# Nanobody mutations at the surface of a VapC family toxin

The target was a type II toxin-antitoxin system VapC family toxin from *Gracilinema caldarium*.

Target sequence: MIIVLDASAGIEIGLGRENSQRYRETLEKATKIITSDLYKAEVTNVLWKYVKEKLLNKDEALQRLQYCLNLIDEFIDIADNNYESLIESIR

Starting nanobody, numbered sequentially: QVQLQESGGGLVQPGGSLRLSCSASGSISSIFFMGWYRQALGKQRELVANIADNGIPIYIDSVKGRFTISRDNAKNMVYLQMNSLKPEDTAVYFCNAQTGISPPTGEIENYWGQGTQVTVSS

Computed backbone of the complex, before any changes:
């Protein structure tokens, strides 16, 4: 099963928040986890907010960022028209 | 409260290998990352490798391809296999356990072992 993981779900998993278990159970069924090439920037922006609010220090945020990136098997280029077509075909 | 116990440090020649082990006990259900930090003489403590409860690892660039972290959740153990050791890897290695973000505090917690010396010298 191929799963599309968006940035909000990636963050829930990467921070170990209350809903992370549901996402992780779904991901265990996946043979491939894909996302858009915007995922990295979106996750980075959220983690930077956590640093600014002092909920994480810089080193902790970098570790969570790397973990969030490591969840993904393939980043799909948004400028390539295939991302939207691929998402429609998988659903 | 999490207690961490390391083992496996020692003296080894350049190019050699060591395997570090760490056991966790206590209130371990909240642990998200387990892993290893190191502190060389006169330097700040730095991450070496982490591994999440789902087995996804993180490595610093200088150890990628040489070190392998693994985790046995059933035994609450984390291991660091260190191959192709270099003099630059000489440090005290500390086991670390790090929690997820809990709603009441919104902060993560870190627990530390006592450290084990790794010395790479000809």
């Amino acid at each position: 099963m191929i799963i599309v993981l968006d940035a909000s779900a990636g963050i829930e998993i990467g921070l170990g928040r209350e809903n992370s278990q549901r996402y992780r159970e779904t991901l265990e069924k996946a043979t491939k986890i894909i996302t858009s090439d915007l995922y990295k920037a979106e996750v980075t922006n959220v983690l930077w907010k956590y640093v600014k609010e002092k909920l994480l220090n810089k080193d902790e945020a970098l570790q969570r960022l790397q973990y969030c990136l490591n969840l993904i098997d393939e980043f799909i280029d948004i400028a390539d028209n295939n991302y939207e077509s691929l998402i429609e075909s998988i659903r | 409260q999490v207690q961490l116990q390391e083992s496996g440090g020692g003296l080894v020649q350049p190019g050699g290998s060591l395997r570090l082990s760490c056991s966790a006990s206590g209130s371990i259900s909240s642990i998200f990352f387990m892993g290893w930090y190191r502190q060389a003489l006169g330097k700040q403590r730095e991450l070496v490798a982490n591994i999440a409860d789902n087995g996804i690892p993180i490595y610093i660039d200088s150890v990628k391809g040489r070190f392998t972290i693994s985790r046995d959740n059933a035994k609450n153990m984390v291991y660091l296999q260190m191959n192709s050791l270099k003099p630059e890897d000489t440090a005290v290695y500390f086991c670390n356990a790090q929690t997820g973000i809990s709603p009441p505090t919104g902060e993560i917690e870190n627990y530390w072992g006592q450290g084990t010396q790794v010395t790479v010298s000809s």

All structures and binding effects were predicted from computer models rather than measured.

## 1. Design F33Y

The F33Y substitution in CDR1 reduced predicted affinity. Phe33 had rested against target Arg64 and Tyr67. Tyrosine kept Tyr67 but exchanged Arg64 for packing and a hydrogen bond with target Gln63. Two CDR2 contacts also disappeared, suggesting that accommodating the hydroxyl disturbed neighbouring interactions.

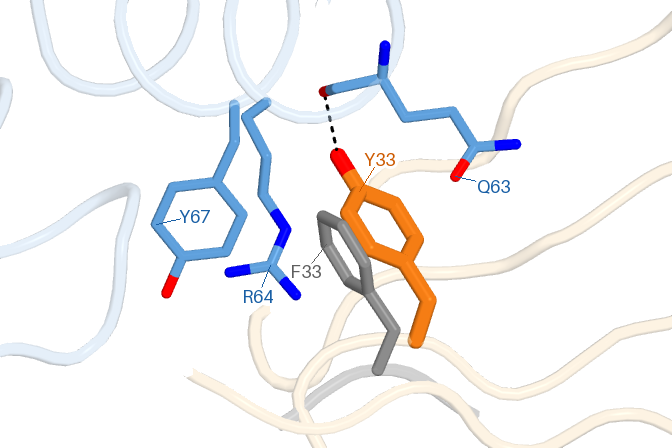
F33Y beside target Gln63, Arg64 and Tyr67, with the old side chain gray, the new one orange and target residues blue. These views use one predicted model apiece and draw its polar contacts as dashes; the text goes by what most predictions agree on, which may be fewer bonds.

## 2. Design N50W

Versus the working design, still the starting sequence, N50W was predicted to bind worse. In CDR2, tryptophan replaced a hydrogen bond to target Gln63 with packing. Binder Leu47 and Ile58 both lost contact with that glutamine, probably crowded out by the large ring.

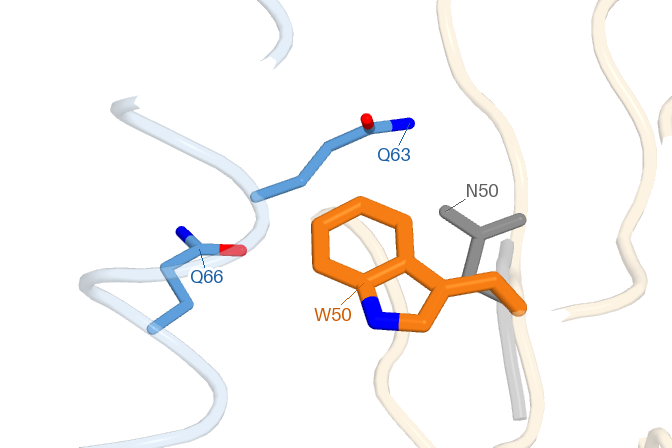
N50W with target Gln63 and Gln66.

## 3. Design S102G

With S102G, the modelled nanobody gripped the target about as well as before. Neither serine nor glycine made a persistent target contact at this CDR3 position, so the hydroxyl appeared dispensable.

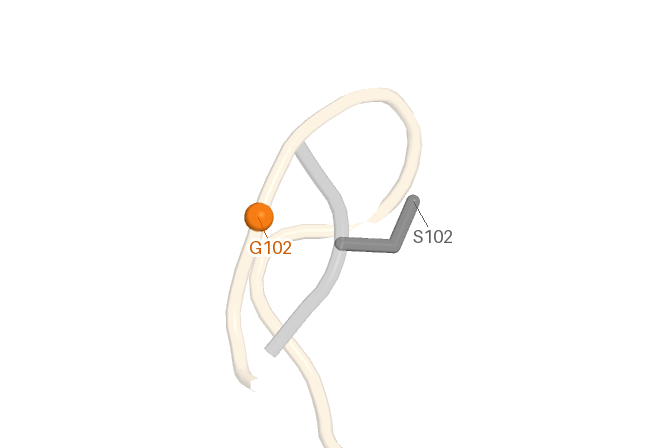
S102G, with no target residue near enough to be drawn.

## 4. Design P103Q

With P103Q in place, the nanobody was expected to bind much the same. Pro103 in CDR3 had only grazed target Glu18, and glutamine found no lasting partner, so little was lost or gained.

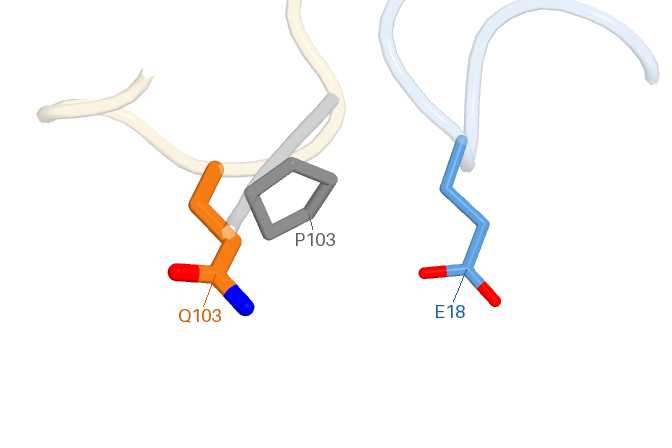
P103Q near target Glu18.

## 5. Design Q98L

The Q98L substitution sharply reduced predicted affinity. Gln98 in CDR3 had hydrogen-bonded to target Arg64, which a leucine side chain cannot do. The variant could not be placed reliably on the target, so a need for polarity here remained an inference.

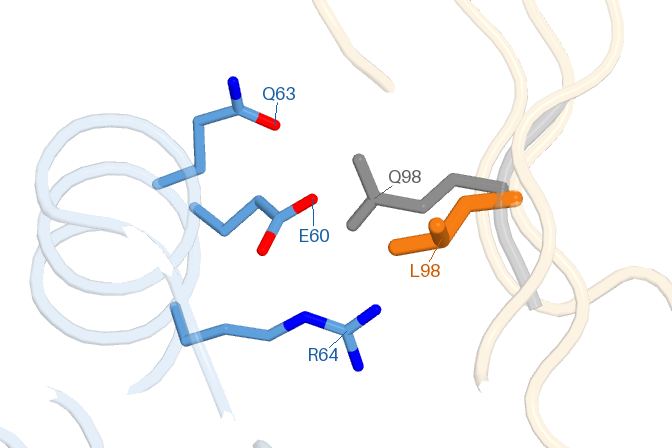
Q98L laid onto the earlier design's pose, with target Glu60, Gln63 and Arg64.

## 6. Design F32L

Relative to the working design, F32L bound worse in the prediction. The CDR1 phenylalanine had lain against target Gly14, Gly16, Arg64 and Tyr67. The mutant's binding mode was uncertain, but the smaller, branched leucine may have covered this patch less well than a flat ring.

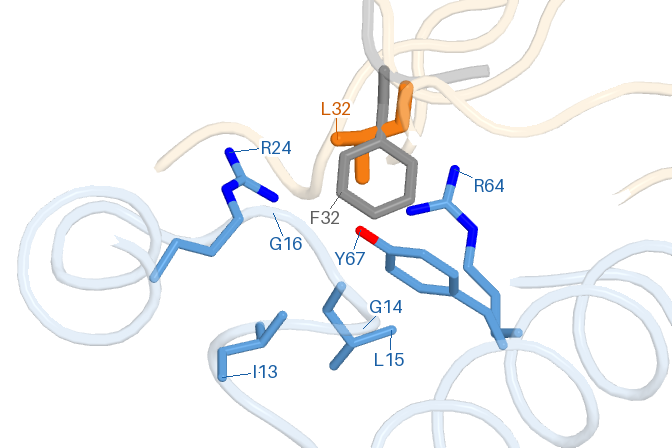
F32L with target Gly14, Gly16, Arg64, Tyr67 and their neighbours.

## 7. Design N50T

With N50T, the computed grip on the target was about unchanged. Threonine touched target Gln63 without asparagine's hydrogen bond, while binder Phe33 gained a contact with Gln63 and Leu47 lost one. Compact size therefore seemed more important at position 50 than the bond itself.

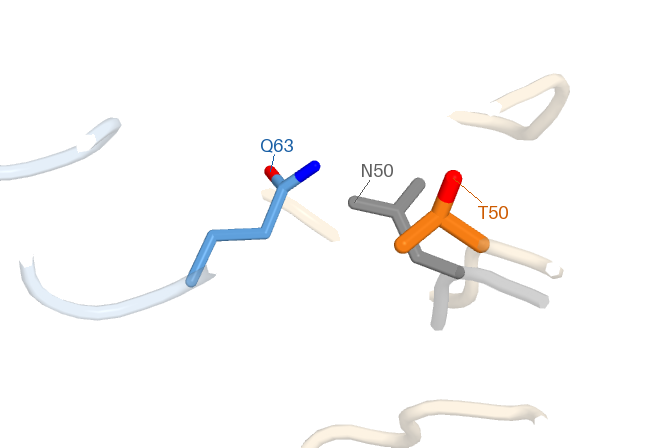
N50T beside target Gln63.

## 8. Design P103A

The nanobody carrying P103A plausibly bound as before, according to the model. Alanine gave up the marginal contact with target Glu18. As with glutamine, the result suggested that this part of CDR3 did not depend on proline's rigidity.

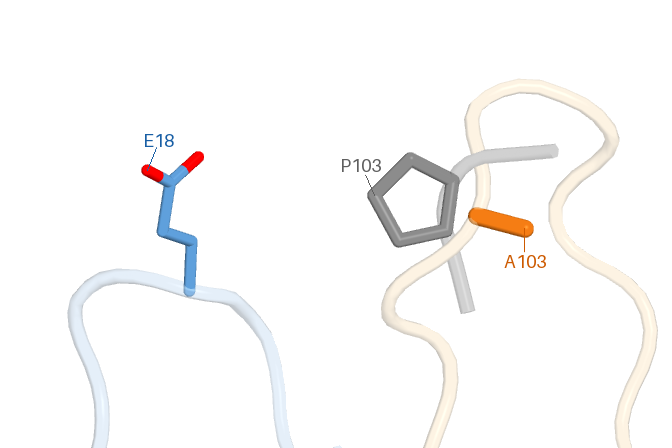
P103A near target Glu18.

## 9. Design A52M

The A52M substitution caused a large fall in predicted affinity. Ala52 in CDR2 had sat against target Tyr67, and the mutant yielded no dependable arrangement of the complex. A space suited to a methyl group was probably too tight for methionine.

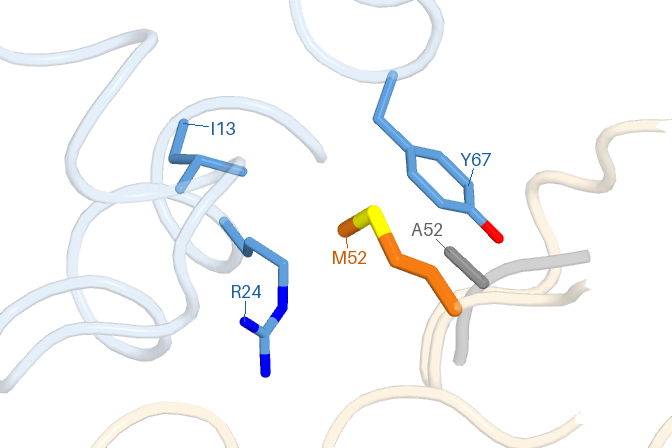
A52M with target Ile13, Arg24 and Tyr67.

## 10. Design I101Y

Compared with the working design, I101Y was predicted to bind about equally well. Like isoleucine, tyrosine at this CDR3 position packed against target Leu15 and Tyr50 and formed a main-chain hydrogen bond with Leu15. The ring was accommodated but added no partners.

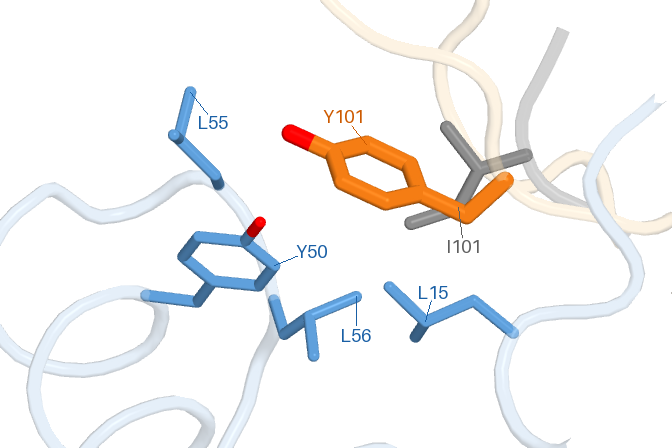
I101Y with target Leu15, Tyr50, Leu55 and Leu56.

## 11. Design D53E

With D53E, the nanobody held the target about as firmly in the model. Both acids formed a salt bridge from CDR2 to target Arg24, whose long, flexible side chain could presumably adjust to the extra methylene.

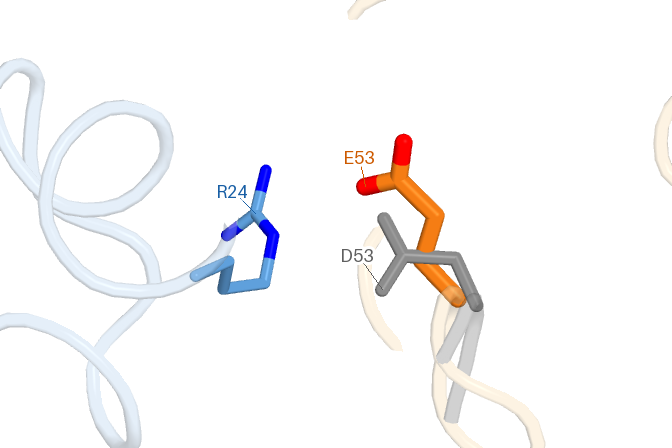
D53E beside target Arg24.

## 12. Design I56F

With I56F in place, the nanobody was expected to bind better, and this became the working design. Ile56 in CDR2 had contacted target Tyr67 and Asn70; phenylalanine also reached Gln66, and binder Phe33 gained contact with target Gln63. Broader coverage of this helix apparently outweighed losing the main-chain hydrogen bond from binder Pro57 to Asn70 and the packing of binder Ile58 against Tyr67.

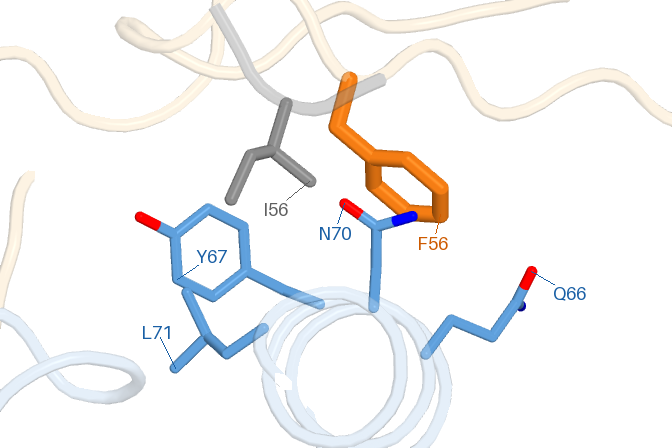
I56F with target Gln66, Tyr67, Asn70 and Leu71.

## 13. Design I58P

The I58P substitution greatly lowered predicted affinity relative to the new working design. Ile58 in CDR2 had leaned on target Gln63 and Gln66, whereas proline maintained no target contact. Besides removing this packing, proline lacks a backbone NH and may have distorted the strand.

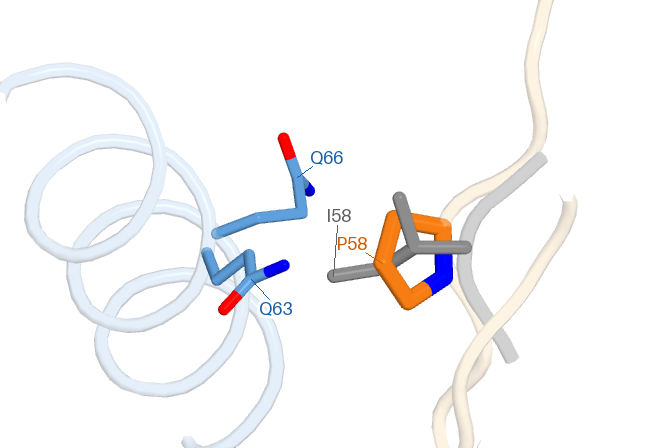
I58P with target Gln63 and Gln66.

## 14. Design N54D

Versus the working design, N54D was predicted to bind better, and it was carried forward with I56F. Asparagine and aspartate at this CDR2 position both hydrogen-bonded to and packed against target Tyr67, so the contacts did not explain the gain. The carboxylate may have been a stronger acceptor, or been attracted by nearby target Arg24.

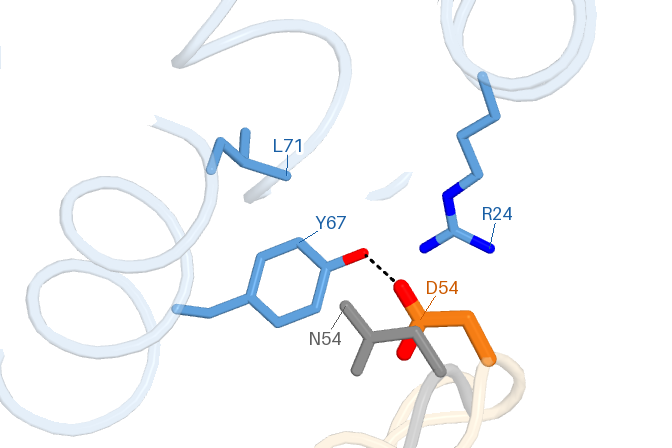
N54D with target Arg24, Tyr67 and Leu71.

## 15. Design F32Y

With F32Y, the modelled nanobody gripped the target less well. Tyrosine hydrogen-bonded to the backbone of target Ile13 and reached Ser20 and Arg24, but left Gly14 and Arg64. Binder Asp54 gained a salt bridge to Arg24, while Phe56 lost target Gln66. The new polar contacts apparently failed to repay the original packing, consistent with leucine also performing worse than phenylalanine here.

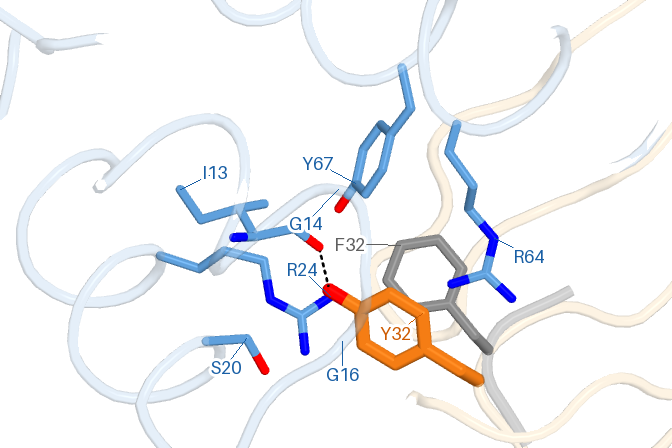
F32Y with target Ile13, Gly14, Gly16, Ser20, Arg24, Arg64 and Tyr67.

## 16. Design I101F

The nanobody carrying I101F was expected to bind better, and the mutation was retained. Phenylalanine preserved isoleucine's contacts, extended the packing to target Leu55 and Leu56, and added a main-chain hydrogen bond with Gly16. Binder Gln98 also gained a hydrogen bond to target Glu60, and Pro103 settled against Glu18. Tyrosine had brought no such gain, perhaps because its hydroxyl suited the leucine-rich patch less well, although it was tested before the two CDR2 improvements.

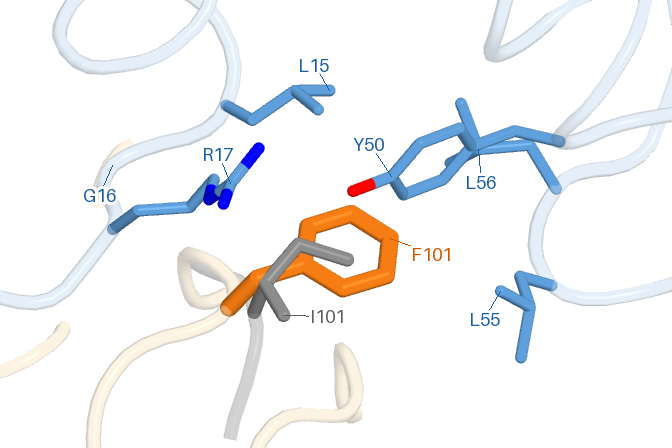
I101F with target Leu15, Gly16, Tyr50, Leu55 and Leu56.

## What the predictions favored

The best design combined N54D, I56F and I101F and was predicted to bind far better than the starting nanobody, with a confidently modelled interface.

Final sequence: QVQLQESGGGLVQPGGSLRLSCSASGSISSIFFMGWYRQALGKQRELVANIADDGFPIYIDSVKGRFTISRDNAKNMVYLQMNSLKPEDTAVYFCNAQTGFSPPTGEIENYWGQGTQVTVSS

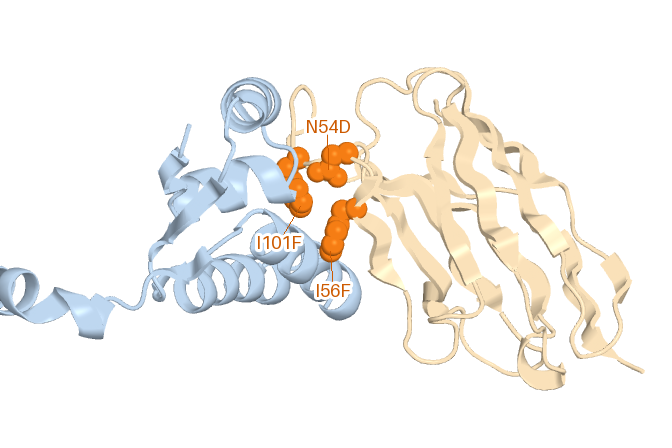
The final complex, with the target pale blue, the nanobody pale orange and side chains differing from the start as orange spheres.

The predictions favored phenylalanine at three binder positions: 32, over target Gly14, Gly16, Arg64 and Tyr67; 56, along the helix bearing Gln66, Tyr67 and Asn70; and 101, against Leu15, Tyr50, Leu55 and Leu56. Around the central target helix, they also preferred phenylalanine at binder position 33, a compact residue at 50, alanine at 52 and isoleucine at 58.

The favored polar groups were binder Gln98 facing target Glu60 and Arg64, Asp54 facing Tyr67, and either acid at 53 facing Arg24. Binder positions 102 and 103 tolerated the mutations tried. Changes to avoid, on these predictions, were bulk at 50 or 52, tyrosine at 32 or 33, leucine at 32 or 98, and proline at 58.